Engineer: The target is the LpdD-like chaperone-like domain-containing protein: MLFHIHIDTSLIGNDWVFLIRGGRAHIGAVVIAYAHGDKIHCKSLSVPGHREEQLATEMAIYAAHELKQTVTVIMGIHVDHATKQDIQEIIASVHHAMTQEIIRIKAG

The starting nanobody is: QLQLVESGGGLVQAGGSLRLSCTASGSLYGNGWFRQGPGKEREFVAYILLLSRAPYYADSVKGRFTISRDNAKNTLYLQMNSLKSEDTAVYYCAAIENSSDSEMVWGKGTRVTVSS

The two are predicted to dock like this:
Amino acid sequence: MLFHIHIDTSLIGNDWVFLIRGGRAHIGAVVIAYAHGDKIHCKSLSVPGHREEQLATEMAIYAAHELKQTVTVIMGIHVDHATKQDIQEIIASVHHAMTQEIIRIKAG
Amino acid sequence: QLQLVESGGGLVQAGGSLRLSCTASGSLYGNGWFRQGPGKEREFVAYILLLSRAPYYADSVKGRFTISRDNAKNTLYLQMNSLKSEDTAVYYCAAIENSSDSEMVWGKGTRVTVSS
């Protein structure tokens, strides 16, 4: 079953913060992605027992690439007894939501 | 320690095709291709993220290049079709290692020369 993903977006100077939540939301990961020289750099922190780190990192890389700015992603997504199919639908829903946010940001 | 090995570069005539490969020795968040032409800065070509599997392309290569992965072999591919002289460059595989503190890592590059 698809579930609702919500993204709150904030600006700090020219840099972006995305708060991404779904299901029984507890913060599971925080990621910063930024350019240093000609390289993208990522740093993450995870709450033990949470699995959001990889998805949060991918969304931070995606947004940083598309927006050409430093990005922080804060993610808390939890679905009890998620099946393999549920996890794939969550990944797709988060990606879609982030894409819509990036489109909105670029239009403004 | 993440290692990237590119292959598949060479000399090809305009209008031709070439496929680049990049095999990684470790776990990644994603990887892609950048290129550096003579006297130019390194530029983005394409990338793909492992979990979401979404590909992204520079405007200059859309419709001609296709990025893909064989996850079992941890190998990234770039299929380059309808090659033009302006595609002449050293092509670098780039990746971001799956760790809590990571930076982009470059391969040594593979040269592509497109002759008219």
């Amino acid at each position: 079953m698809l579930f609702h993903i919500h993204i709150d977006t904030s600006l700090i100077g020219n840099d972006w913060v995305f708060l991404i939540r779904g299901g029984r939301a507890h913060i599971g990961a925080v990621v910063i992605a930024y350019a240093h020289g000609d390289k993208i750099h990522c740093k993450s922190l995870s709450v033990p027992g949470h699995r959001e780190e990889q998805l949060a990192t991918e969304m931070a890389i995606y947004a940083a690439h598309e927006l050409k700015q430093t990005v922080t992603v804060i993610m808390g997504i939890h679905v009890d007894h998620a099946t393999k199919q549920d996890i794939q639908e969550i990944i797709a829903s988060v990606h879609h939501a982030m894409t819509q946010e990036i489109i909105r940001i670029k239009a403004g | 320690q993440l290692q990237l090995v590119e292959s598949g570069g060479g000399l090809v005539q305009a209008g031709g095709s070439l496929r680049l490969s990049c095999t990684a020795s470790g776990s990644l968040y994603g990887n892609g291709w950048f290129r550096q032409g003579p006297g130019k800065e390194r530029e983005f070509v394409a990338y793909i993220l492992l979990l979401s599997r979404a590909p992204y392309y520079a405007d200059s290569v859309k419709g001609r290049f296709t990025i893909s992965r064989d996850n079992a072999k941890n190998t990234l591919y770039l299929q380059m079709n309808s090659l033009k002289s302006e595609d002449t460059a050293v092509y670098y595989c780039a990746a971001i290692e799956n760790s809590s503190d990571s930076e982009m890592v470059w391969g040594k590059g593979t040269r592509v020369t497109v002759s008219s």

Every structure and binding effect here is computed rather than measured.

Numbering each chain sequentially, what happens with leucine in place of Tyr29 in the nanobody's CDR1 and arginine in place of Ser99 in CDR3?

Analyst: Computed binding goes down sharply. Tyr29 hydrogen-bonds to target Glu53 and lies against Glu53, Gln54 and Thr57, while Ser99 only grazes the target. The mutant has no reliable placement, so neither mutation can be singled out.

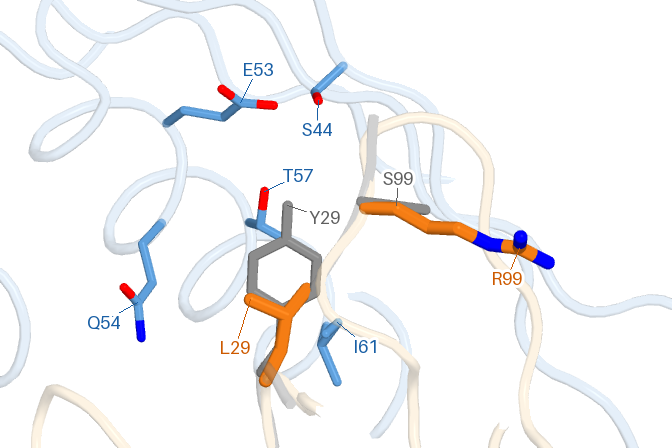
Leucine in place of Tyr29 and arginine in place of Ser99 (old side chains gray, new orange), near target Ser44, Glu53 and Thr57 (blue). Here and below, any dashes link polar atoms that lie close in one sampled model; some don't hold up in repeat predictions, and the text doesn't count them.

Engineer: What about leucine in place of Ile96, in CDR3?

Analyst: It is predicted to bind far worse. Isoleucine touches target Ile40 and Ile61, but leucine keeps only Ile61. Binder Met104 also stops packing against Ile40, and binder Ser52 loses a hydrogen bond to target Glu58. Side-chain shape seems to matter beyond hydrophobicity.

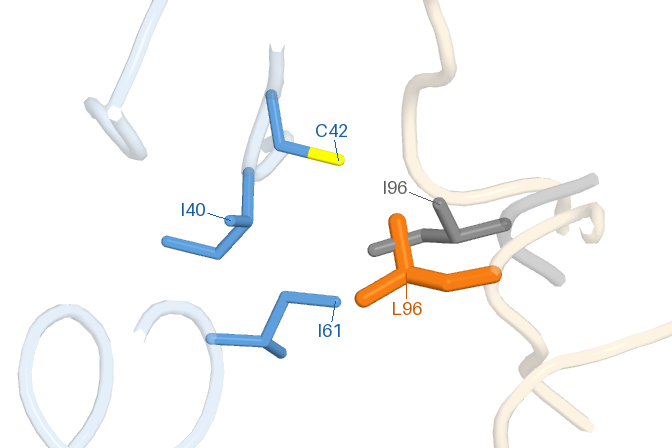
Leucine in place of Ile96, near target Ile40, Cys42 and Ile61.

Engineer: And arginine in place of Leu51 in CDR2, with tryptophan in place of Ser102 in CDR3?

Analyst: The pair is predicted to be strongly deleterious. Leu51 nestles against target Gln54, Leu55 and Ile91, and Ser102 pairs backbones with target Cys42. Charge or bulk could disrupt these sites, but the modelled complex is too uncertain to tell.

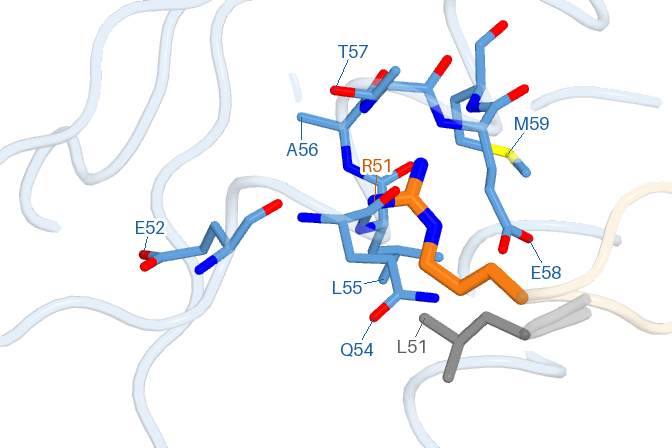
Arginine in place of Leu51, overlaid on the baseline pose near target Gln54, Leu55 and Glu58.

Engineer: How does leucine in place of Ser100 fare in CDR3?

Analyst: Predicted binding is greatly reduced. Ser100 forms a main-chain hydrogen bond with Ser44 on a target strand. Leucine could in principle do likewise, so that contact doesn't explain why this design lacks a convincing binding mode.

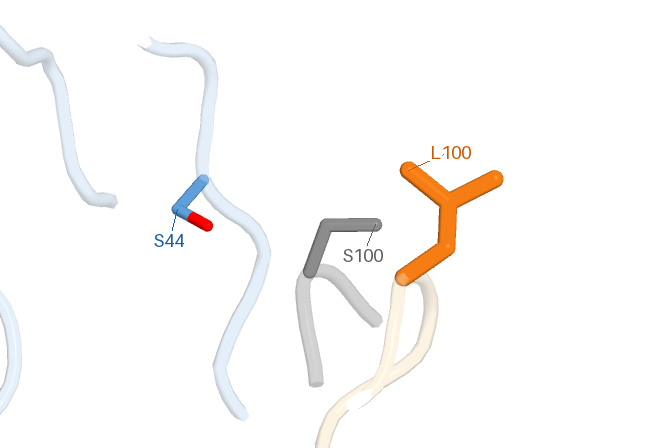
Leucine in place of Ser100, beside target Ser44.

Engineer: What of asparagine in place of Leu49 in CDR2 and glutamine in place of Glu103 in CDR3?

Analyst: They are expected to reduce affinity greatly, and the new contacts are uncertain. Leu49 rests on target Glu58, while Glu103 forms a salt bridge with target Lys39 and hydrogen-bonds to His41. Losing either nonpolar surface or charge might be responsible.

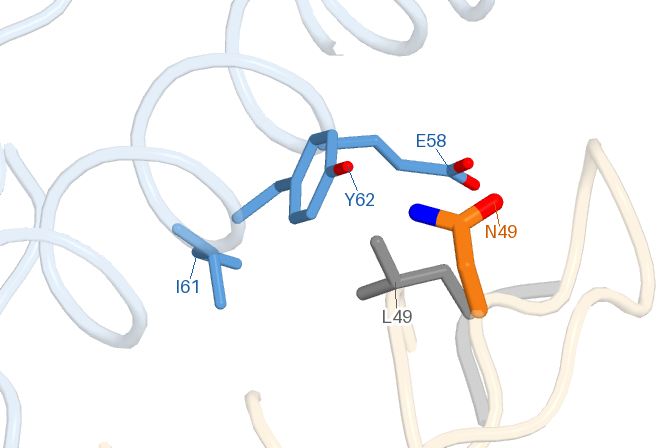
Asparagine in place of Leu49, overlaid on the baseline pose near target Glu58, Ile61 and Tyr62.

Engineer: Suppose the binder has serine in place of Tyr29 and lysine in place of Leu51?

Analyst: That design is predicted to bind much worse, with no dependable pose. Serine removes the ring lying along the target helix, and lysine would bring charge toward target Leu55 and Ile91. Either could be costly.

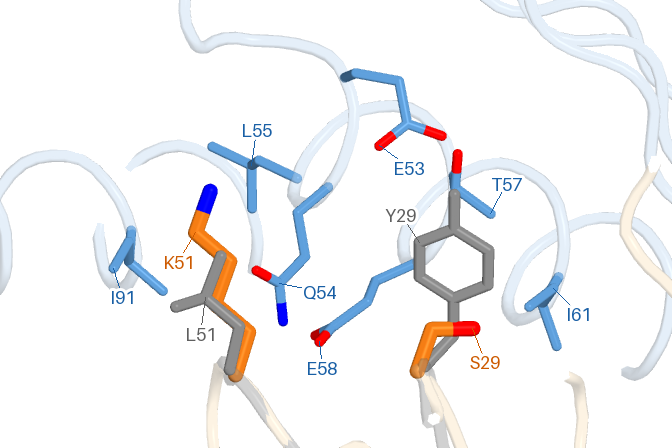
Serine in place of Tyr29 and lysine in place of Leu51, overlaid on the baseline pose near target Glu53, Leu55 and Ile91.

Engineer: And phenylalanine in place of binder Leu49?

Analyst: Computed binding goes up, and this becomes the baseline. Where leucine meets only target Glu58, phenylalanine also reaches Ile61 and Tyr62, suggesting that a broad ring covers this helix face better. Binder Trp106 also gains contact with target Asp38.

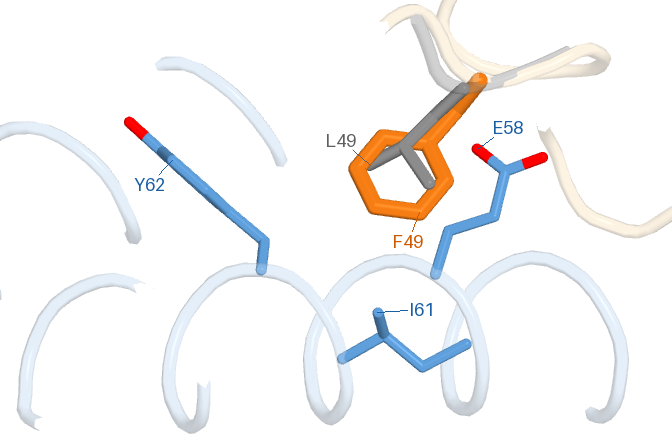
Phenylalanine in place of Leu49, near target Glu58, Ile61 and Tyr62.

Engineer: What follows from tryptophan in place of Tyr29 and aspartate in place of Ser100 in the binder?

Analyst: Predicted binding is greatly reduced. In the baseline, Tyr29 fits among target Cys42, Glu53, Gln54, Thr57 and Ile61, and Ser100 pairs with target Ser44. Tryptophan may be too large or aspartate may disturb the pairing, but no trustworthy pose settles it.

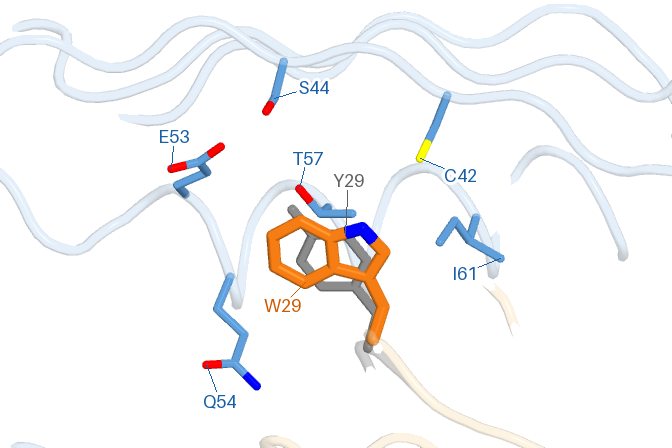
Tryptophan in place of Tyr29, near target Cys42, Glu53, Thr57 and Ile61.

Engineer: How about isoleucine in place of both Leu50 and Leu51, in CDR2?

Analyst: This is predicted to be neutral, so the baseline stays. Leu50 only skims the target, whereas Ile50 makes a backbone hydrogen bond to target Glu58. Ile51 keeps leucine's contacts and also leans on Glu58. Extra contacts need not raise predicted affinity.

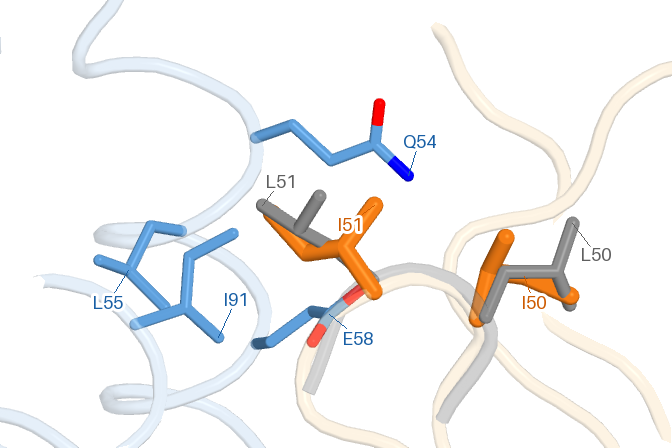
Isoleucine in place of Leu50 and Leu51, near target Gln54, Leu55, Glu58 and Ile91.

Engineer: And a binder with valine in place of Phe49 and glutamine in place of Ser100?

Analyst: Computed binding goes down steeply, leaving the placement unclear. Valine is probably too short to span target Glu58, Ile61 and Tyr62, though replacing the serine opposite target Ser44 may also contribute.

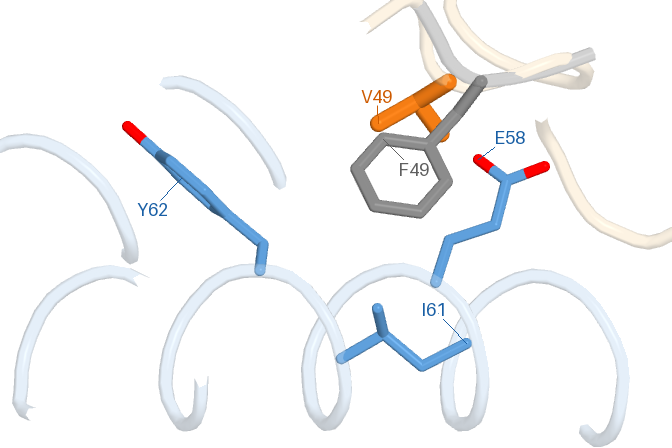
Valine in place of Phe49, overlaid on the baseline pose near target Glu58, Ile61 and Tyr62.

Engineer: What about threonine in place of Leu50 in CDR2 and glutamine in place of Asn98 in CDR3?

Analyst: Together they are expected to enhance affinity, and both enter the baseline. Position 50 still brushes target Gln54 and Glu58, while position 98 keeps a faint contact with Gln54 and loses that with Glu53. These contacts don't explain the gain, and neither mutation can be credited alone.

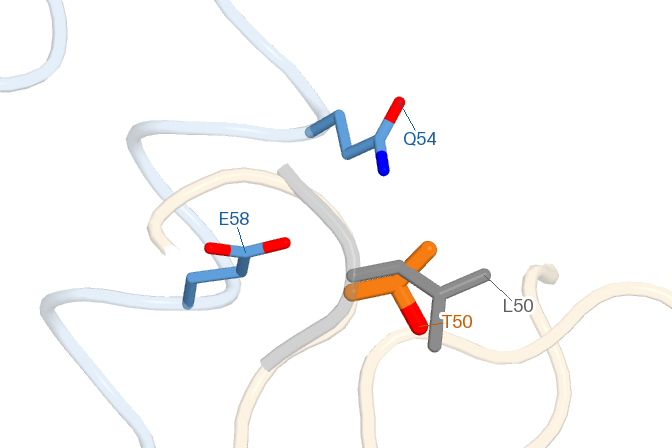
Threonine in place of Leu50, near target Gln54 and Glu58.

Engineer: What comes of valine in place of Gly30 in CDR1 and proline in place of Ala54 in CDR2?

Analyst: Predicted binding is essentially unchanged, and neither is kept. Valine just reaches target Ile61, where glycine has no lasting contact, and proline meets target His95 as alanine does. Binder Tyr47 and Gln98 also settle against target His65 and Gln54, respectively.

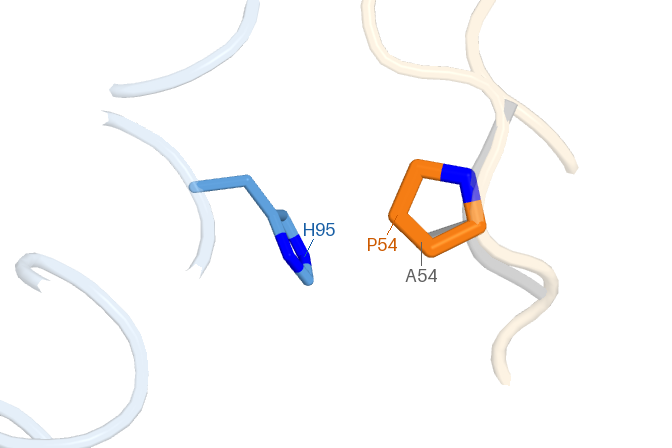
Proline in place of Ala54, beside target His95.

Engineer: And proline in place of binder Ala54 by itself?

Analyst: It is predicted to be deleterious. Contact with target His95 persists, so the cause isn't evident. Comparison with the previous design suggests that valine at binder position 30 offsets a cost of proline.

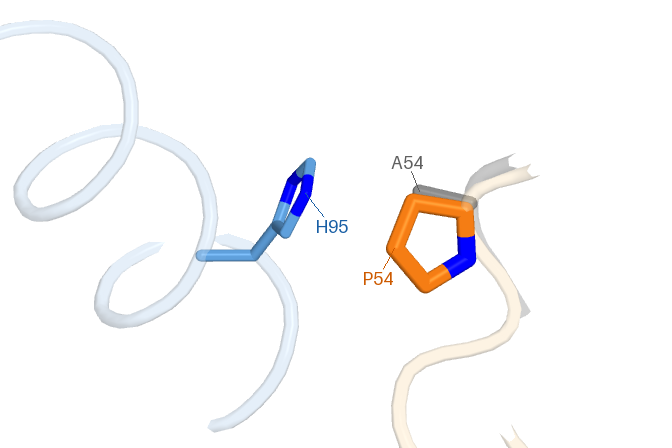
Proline in place of Ala54, with target His95.

Engineer: What does alanine in place of the neighbouring binder Pro55 do?

Analyst: Computed binding stays about level, and the baseline stands. Neither residue makes sustained contact with the target, which probably explains the tolerance.

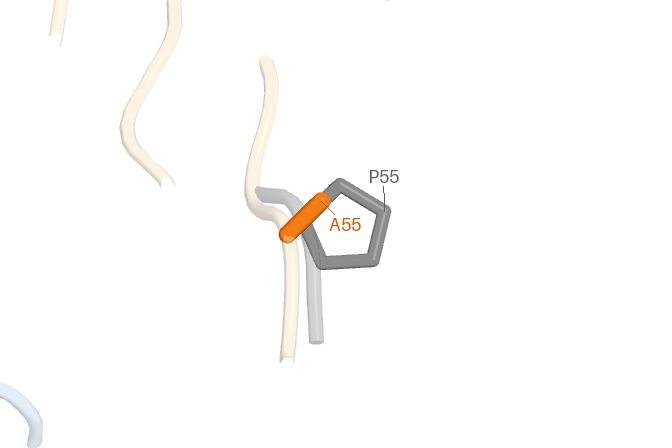
Alanine in place of Pro55, with no target residue close enough to show.

Engineer: How about lysine in place of binder Phe49?

Analyst: That is expected to reduce affinity severely. The ring that covers target Glu58, Ile61 and Tyr62 is gone, and no credible complex emerges. Although lysine might seem a partner for Glu58, the site appears to prefer a large nonpolar surface.

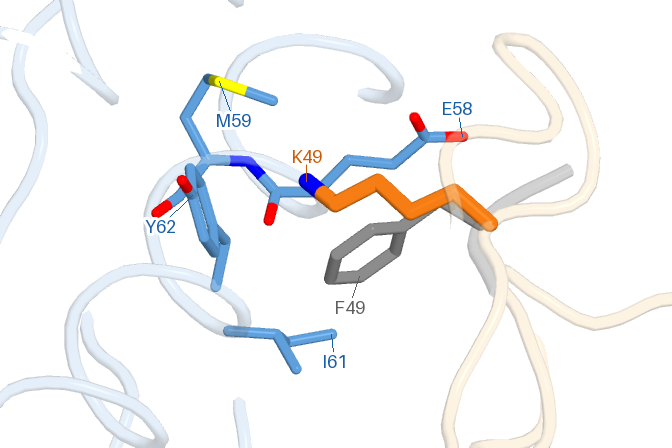
Lysine in place of Phe49, overlaid on the baseline pose near target Glu58, Ile61 and Tyr62.

Engineer: And arginine in place of Tyr29 with valine in place of Thr50 in the binder?

Analyst: The design is predicted to bind worse. Arginine forms a salt bridge with target Glu53 and still touches Thr57, but gives up tyrosine's packing against Cys42, Glu53, Gln54 and Ile61. Position 50 stays marginal. The lost packing plausibly outweighs the charge pair, though valine may share the blame.

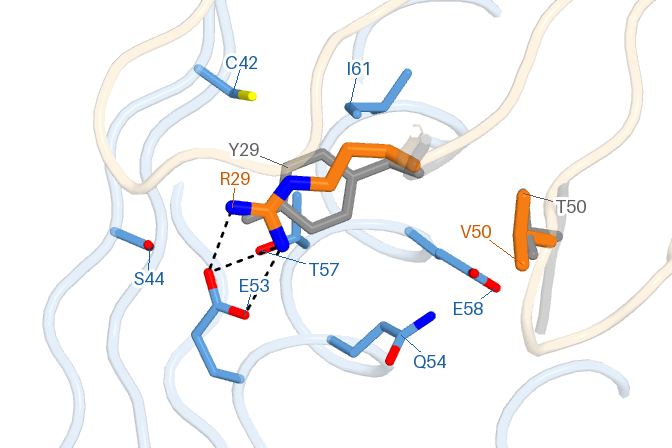
Arginine in place of Tyr29 and valine in place of Thr50, near target Glu53, Gln54, Thr57 and Glu58.

Engineer: What about arginine in place of binder Ala54?

Analyst: It is predicted to be neutral and isn't carried forward. Arginine sits against target His95 just as alanine does, and its charge finds no new partner.

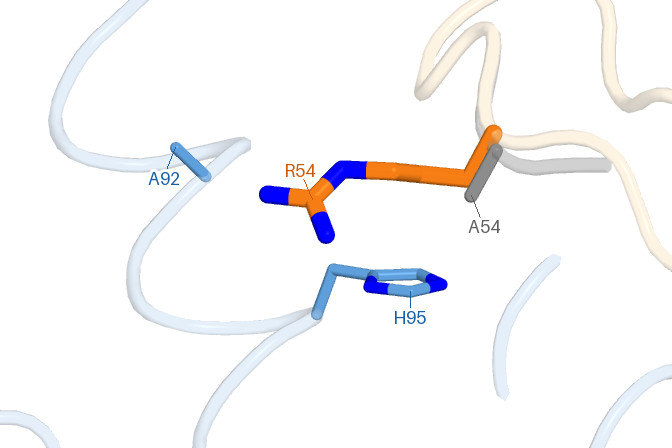
Arginine in place of Ala54, near target Ala92 and His95.

Engineer: Which design comes out best overall?

Analyst: The one with phenylalanine in place of Leu49, threonine in place of Leu50 and glutamine in place of Asn98. It is predicted to bind far better than the start, with a confidently modelled interface: QLQLVESGGGLVQAGGSLRLSCTASGSLYGNGWFRQGPGKEREFVAYIFTLSRAPYYADSVKGRFTISRDNAKNTLYLQMNSLKSEDTAVYYCAAIEQSSDSEMVWGKGTRVTVSS

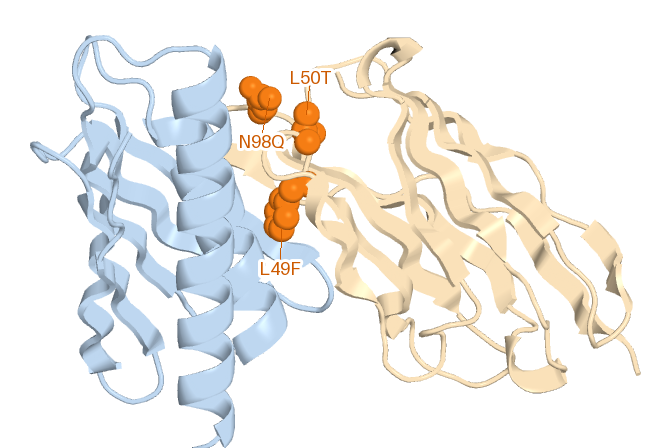
The whole final complex, target pale blue and binder pale orange, with side chains that differ from the start as orange spheres.

Engineer: So what does this target want from a binder?

Analyst: The predictions favor well-fitted aromatic and aliphatic side chains on its helical surface. Binder Phe49 covers target Glu58, Ile61 and Tyr62, and binder Tyr29 combines broad packing with a hydrogen bond to target Glu53. Binder position 51 suits leucine, or apparently isoleucine, against target Leu55 and Ile91. Position 96 favors isoleucine, which bridges target Ile40 and Ile61.

Polar contacts complete the modelled interface. Binder Ser100, Ser102 and Met104 pair backbones with Ser44, Cys42 and Ile40 of the target strand, while binder Ser52 and Tyr56 hydrogen-bond to target Glu58 and His95, respectively.

On the binder, the predictions tolerate arginine at 54 and alanine at 55, but argue against lysine at 49, leucine at 96 or 100, and proline alone at 54. Less directly, from paired mutations, they discourage replacing Tyr29, shrinking residue 49 or putting positive charge at 51.